Side-chain replacements in a minibinder against a PepSY domain

The target was a PepSY domain-containing protein from Streptomycetaceae, possibly represented here by a single domain.

Target sequence: MPSVPADQALAKAVGAVPGGKVDALSVVGRQGGGSSWAVEVLGADGVRHLVTVDGTDGSITGNTTNGR

The starting design was a helical minibinder of 94 residues.

Starting sequence: SEEEERQELIEAIEKVIELVEKTPESEAKKEILTTAKKLLKIVKNAGNMSEEEAKEFKEKKKILLSLLSRFLEKQTDEELIRNIIKLLTALPNA

Predicted structure:
Amino acid sequence: MPSVPADQALAKAVGAVPGGKVDALSVVGRQGGGSSWAVEVLGADGVRHLVTVDGTDGSITGNTTNGR
Amino acid sequence: SEEEERQELIEAIEKVIELVEKTPESEAKKEILTTAKKLLKIVKNAGNMSEEEAKEFKEKKKILLSLLSRFLEKQTDEELIRNIIKLLTALPNA
Repeated sequence: MPSVPADQALAKAVGAVPGGKVDALSVVGRQGGGSSWAVEVLGADGVRHLVTVDGTDGSITGNTTNGR
Repeated sequence: SEEEERQELIEAIEKVIELVEKTPESEAKKEILTTAKKLLKIVKNAGNMSEEEAKEFKEKKKILLSLLSRFLEKQTDEELIRNIIKLLTALPNA
């Protein structure tokens, strides 16, 4: 399990997406050990973001959208 | 719809209560069950929610998010973990 609590990861991810609502939350493993939170956030503009939060320090390590 | 979202939240809370009841006795278990049951009662009465109940809902939601987040770190039961995560997803949007 990540060291960063889920509620902190959720708050961080939602804050990165204007008007964001949490769509999904999961724990993902990393090569070499450690864990991350993967948070799918639906923005106010209808764009889904996959926001990854490092499970140790709580930093955002990714914020990707459907690139179409 | 709003009613479908409310029913999904009720079901998510009920499932977590059911699973947490089966865990060993702990202070965390007691606090989670107390908070979740109060929140469930408020959600079930949403059509007649007073200003005081709305304030209590907001406060209990915040408390339950924190309690579940920390409780999750200590768990290894996949069904319990999956259902806690499901509720953690639903609560912020409620």

The target's site comprised Met1 and Pro5 in loop regions, a helical surface bearing Ala6, Asp7 and Leu10, and a strand running from Lys21 to Leu25. The binder faced it with its third and fourth helices. All structures and binding outcomes below were predicted by computation, and none was measured. Each variant was made from the best design so far, called the template, and every replacement was in the binder.

1. The first variant carried p.Ser69Gly/p.Asn93Ile. Ser69, in helix 3, lay against target Ala6 and Asp7, hydrogen bonding to their backbone and to the Asp7 side chain. Asn93, in helix 4, rested on target Lys21 and hydrogen bonded to the Val22 backbone. Of the two designs, the template was by far the better predicted binder. The variant could not be placed reliably on the target. Neither new side chain can hydrogen bond, and either loss may have been responsible.

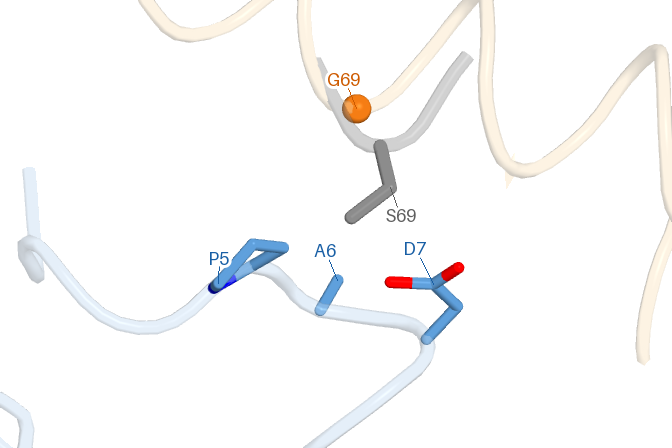
The p.Ser69Gly replacement near target Pro5, Ala6 and Asp7, overlaid on the template's pose, with the old side chain gray, the new one orange and target residues blue. Throughout, dashed lines are the polar contacts of just the one model drawn; the text goes by what most predictions agree on, which may be fewer bonds.

2. In p.Ser66Gln/p.Asn93Tyr, Ser66 had only grazed target Asp7, whereas Asn93 had engaged Lys21 and Val22. The variant was predicted to bind less tightly than the template. Its position was uncertain. Tyrosine may have been unable to reproduce the short amide's backbone hydrogen bond, although Gln66 could also have contributed.

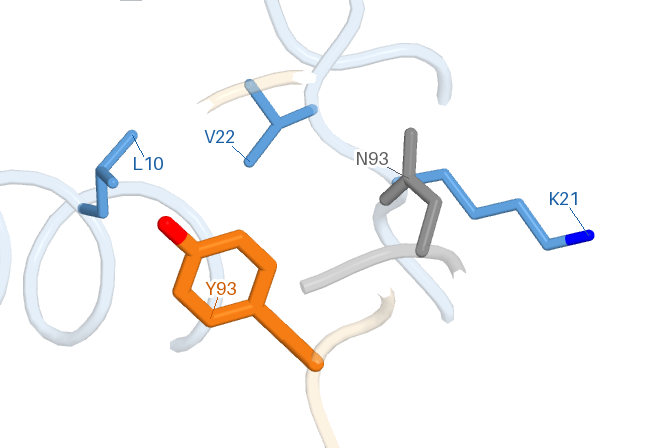
The p.Asn93Tyr replacement near target Leu10, Lys21 and Val22, overlaid on the template's pose.

3. The pair p.Leu65Phe/p.Ile85Met altered Leu65, which brushed target Asp7, and Ile85, which sat against target Leu25. With both in the sequence, predicted affinity was much lower. No dependable binding arrangement emerged. Both replacements stayed hydrophobic, suggesting that shape mattered at one or both positions.

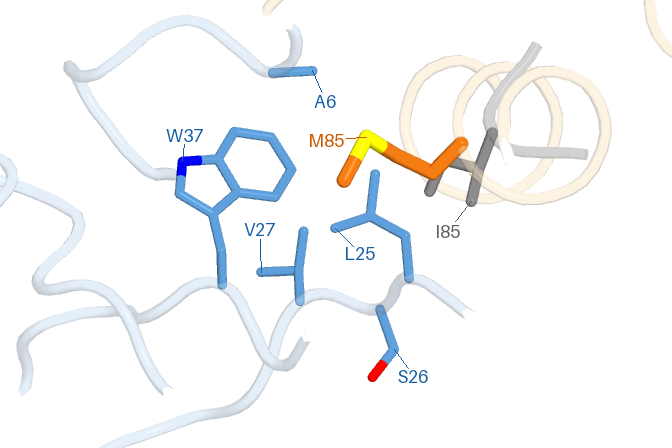
The p.Ile85Met replacement with target Ala6, Leu25, Ser26, Val27 and Trp37.

4. The single replacement p.Ser69Phe exchanged the serine bonded to target Ala6 and Asp7 for an aromatic residue. The complex was predicted to form far less readily. The model gave no trustworthy placement, probably because the ring was too large for this close approach and offered no hydroxyl.

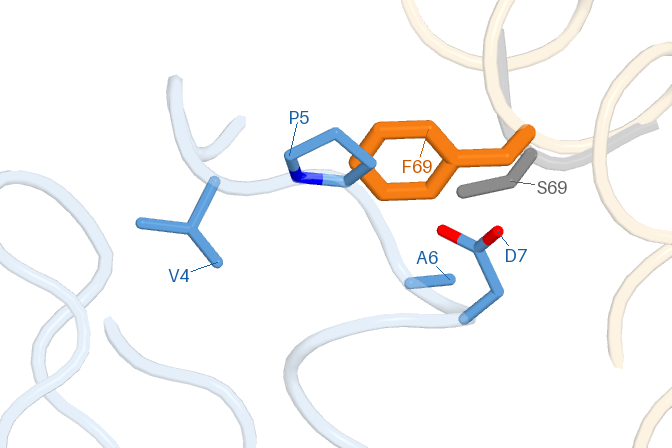
The p.Ser69Phe replacement near target Val4, Pro5, Ala6 and Asp7, overlaid on the template's pose.

5. The variant p.Ser69Ala/p.Ile85Arg changed both the serine at target Ala6 and Asp7 and the isoleucine at target Leu25. It ended up a much weaker predicted binder, with no well-defined orientation. Alanine removed a hydroxyl and arginine brought charge to a nonpolar contact; either could have accounted for the result.

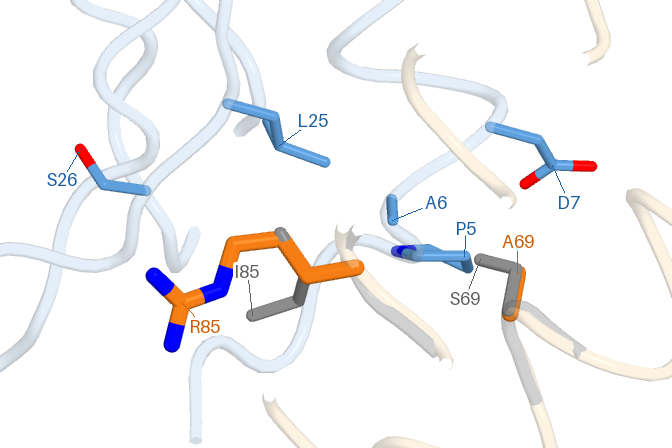
The p.Ser69Ala/p.Ile85Arg replacements near target Pro5, Ala6, Asp7, Leu25 and Ser26, overlaid on the template's pose.

6. In p.Leu72Ala, a helix 3 leucine that lay against target Met1 was shortened. The template was much the better binder in the prediction. The variant's placement was unreliable, which suggested that leucine's bulk was needed to reach the methionine or to support the binder's own helices.

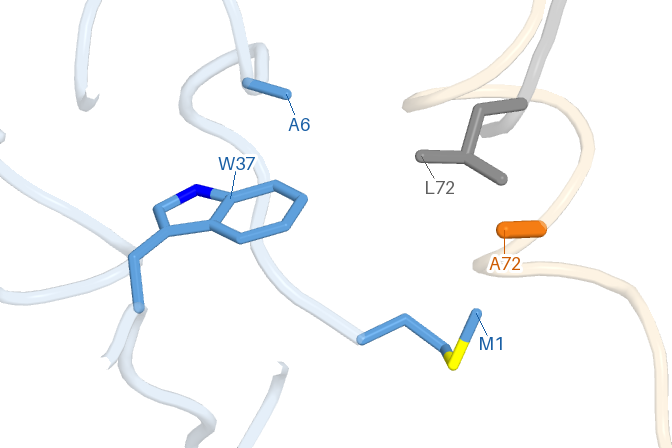
The p.Leu72Ala replacement with target Met1, Ala6 and Trp37.

7. The replacement p.Ile85Ser acted alone on the isoleucine touching target Leu25. The modelled complex bound less tightly than the template's. Its geometry was uncertain, and a small polar side chain presumably covered Leu25 poorly.

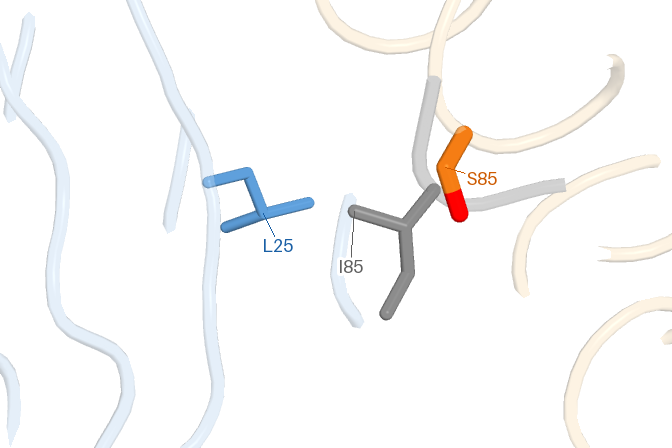
The p.Ile85Ser replacement with target Leu25.

8. In p.Glu73Pro, the original helix 3 glutamate had made only glancing contact with target Met1, Pro2, Ser3 and Pro5. Once proline was in the sequence, predicted affinity was higher. Pro73 settled against Met1, while binder Ser69 gained contact with Pro5 and lost its hydrogen bond to the Ala6 backbone. Proline often disrupts helices, but here its nonpolar ring seemingly suited the methionine better than a carboxylate did. This variant became the template.

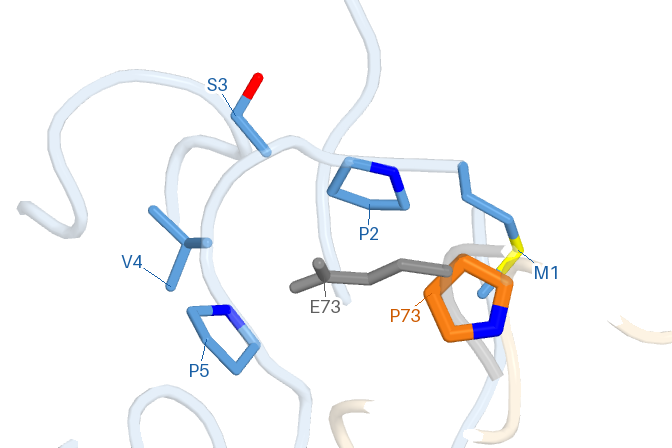
The p.Glu73Pro replacement with target Met1, Pro2, Ser3, Val4 and Pro5.

9. The pair p.Pro73Asn/p.Leu88Val replaced the proline on target Met1 and a helix 4 leucine on target Leu25. Complex formation was predicted to be far less favorable. The variant lacked a credible placement. Added polarity at position 73, shorter reach at position 88, or both may have weakened the nonpolar packing.

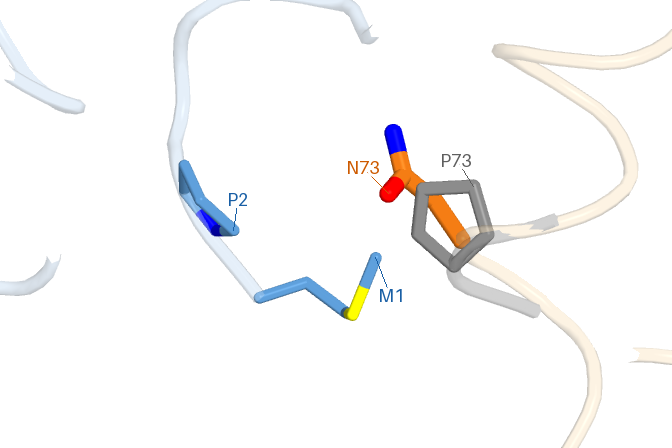
The p.Pro73Asn replacement near target Met1 and Pro2, overlaid on the template's pose.

10. In p.Leu87Ala/p.Pro92Thr, Leu87 had made no persistent target contact, and Pro92 had rested on target Val22. These swaps produced a much stronger predicted binder. Ala87 likewise made no lasting contact, but Thr92 lay against target Leu10, and the backbone of binder Asn93 gained a hydrogen bond to Lys21. Binder Ser69 lost its contact with Pro5, and Leu88 its contact with Leu25. Removing proline may have let the end of helix 4 seat better, though an indirect effect of Ala87 could not be excluded. Both replacements passed into the template.

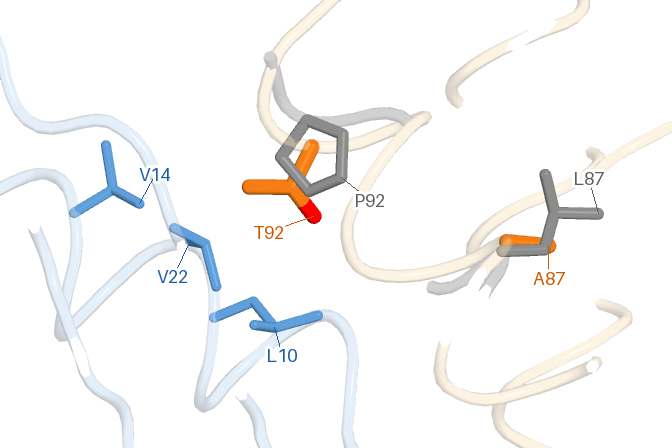
The p.Leu87Ala/p.Pro92Thr replacements with target Leu10, Val14 and Val22.

11. The next variant was p.Leu65Phe/p.Leu88Val. In the current template, Leu65 pressed against target Asp7, and Leu88 lightly touched Ala6 and Leu10. Of the two designs, the template was predicted to bind far better. No reliable complex was obtained for the variant. The aromatic ring might have crowded Asp7, or valine might have packed poorly within the binder.

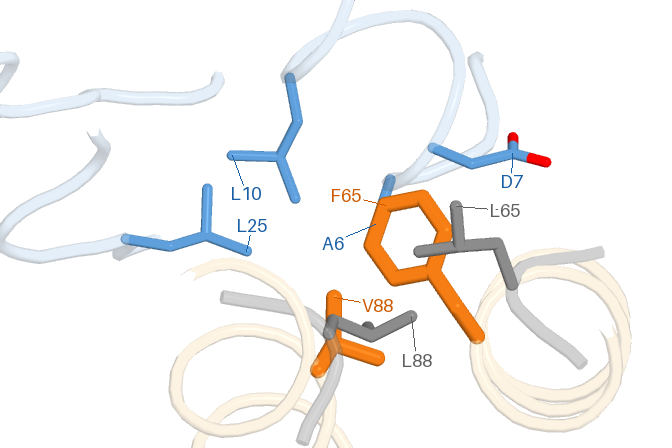
The p.Leu65Phe/p.Leu88Val replacements with target Ala6, Asp7, Leu10 and Leu25.

12. In p.Leu72Val/p.Leu88Val, the leucine on target Met1 and the leucine skimming Ala6 and Leu10 were both shortened. The variant was computed to bind much less tightly than the template. Val88 made contact with Leu10, but Val72 had no stable hold on the target. Binder Ser69 regained Pro5 while losing its hydrogen bond to the Asp7 side chain. The lost Met1 contact agreed with the Ala72 result, although Val88 may have shared responsibility.

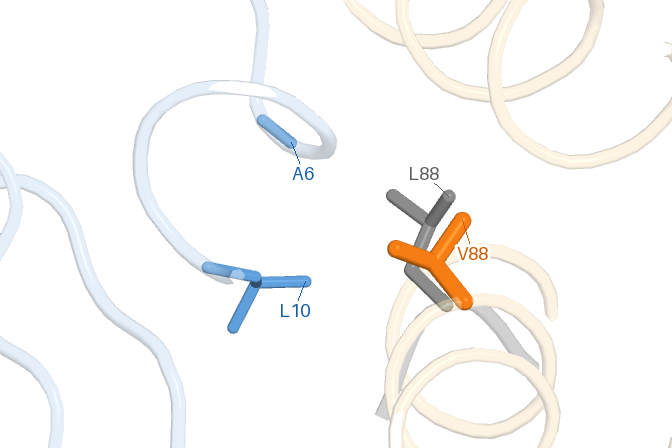
The p.Leu88Val replacement with target Ala6 and Leu10.

13. The pair p.Leu88Ala/p.Thr92Ser trimmed Leu88, at the edge of target Ala6 and Leu10, and Thr92, which lay on Leu10. Expected affinity fell sharply, and the binder's position became uncertain. Together the replacements probably left too little nonpolar surface around Leu10.

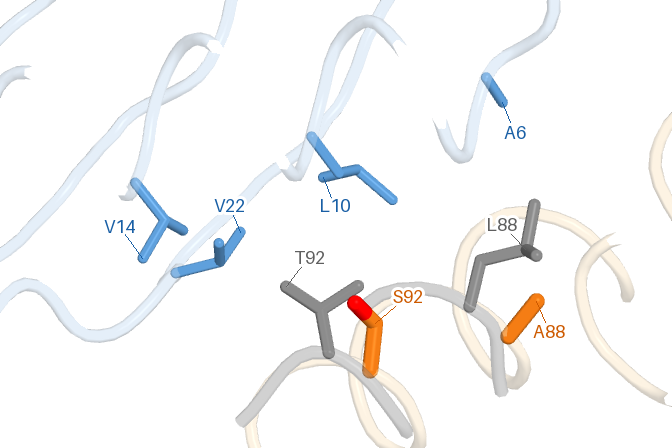
The p.Leu88Ala/p.Thr92Ser replacements near target Ala6, Leu10, Val14 and Val22, overlaid on the template's pose.

14. With p.Ser69Met, a flexible nonpolar chain replaced the serine that touched target Ala6 and hydrogen bonded to the backbone and side chain of Asp7. The complex was predicted to form much less readily. It had no dependable geometry, suggesting that flexibility could not make up for extra length and a missing hydroxyl.

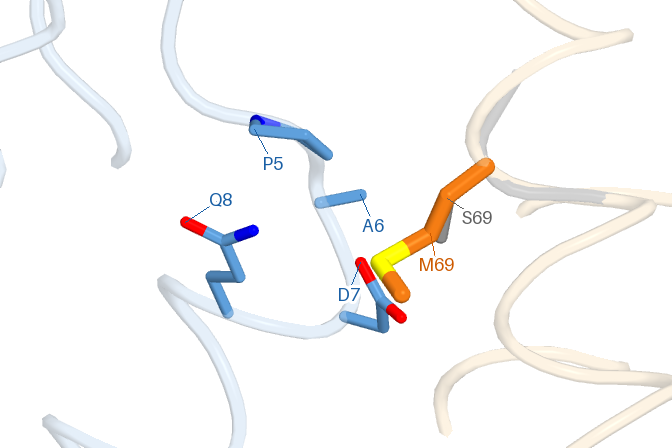
The p.Ser69Met replacement near target Pro5, Ala6, Asp7 and Gln8, overlaid on the template's pose.

15. The replacement p.Ser69Lys put a positive charge in place of the same serine, beside the acidic target Asp7. The result was a far weaker predicted binder that could not be positioned with confidence. Although lysine can pair with aspartate, it was probably too long to fit where serine had met the backbone.

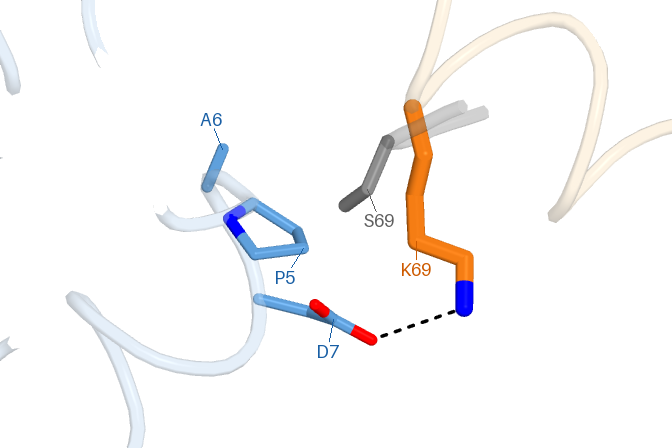
The p.Ser69Lys replacement with target Pro5, Ala6 and Asp7.

16. In p.Thr89Ile, the original helix 4 threonine had rested on target Val22. Of the two designs, the variant was the better predicted binder. Ile89 kept Val22 and extended to Ala24 and Leu25. Isoleucine preserved threonine's branching while exchanging its hydroxyl for more hydrocarbon, which likely suited this nonpolar stretch of strand. The replacement was retained.

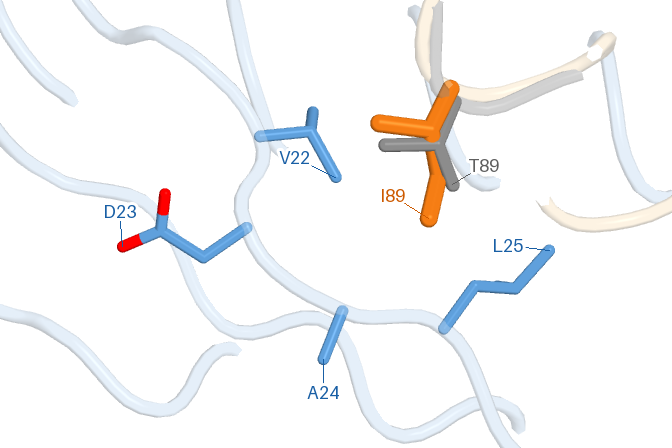
The p.Thr89Ile replacement with target Val22, Asp23, Ala24 and Leu25.

The best design overall was therefore p.Glu73Pro/p.Leu87Ala/p.Thr89Ile/p.Pro92Thr, predicted to bind far better than the starting design.

Final sequence: SEEEERQELIEAIEKVIELVEKTPESEAKKEILTTAKKLLKIVKNAGNMSEEEAKEFKEKKKILLSLLSRFLPKQTDEELIRNIIKALIALTNA

Its interface was modelled with confidence and included a salt bridge from binder Glu5 to target Lys21. Thr92 was no longer among the clear contacts.

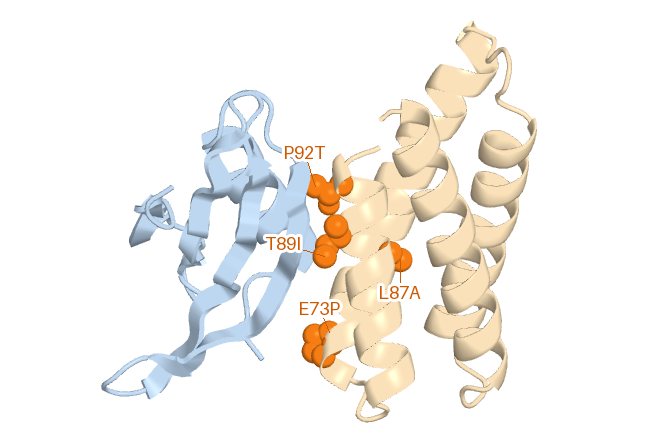
The whole final complex, with the target pale blue, the binder pale orange and side chains that differ from the start as orange spheres.

Against this target, the predictions favored a small hydrogen-bonding serine at binder position 69, meeting target Ala6 and Asp7, flanked by nonpolar packing. Binder Leu72 and Pro73 covered target Met1, while Ile85 and Ile89 covered the strand at Val22, Ala24 and Leu25. Asn93 supplied hydrogen bonds at target Lys21 and Val22. Keeping Asn93, Leu65 and Leu88 was favored, although each was changed only in combination, and Ala87 and Thr92 were supported only as a pair. The clearest things to avoid were long or bulky side chains at position 69, a shortened side chain at 72, and a small polar one at 85.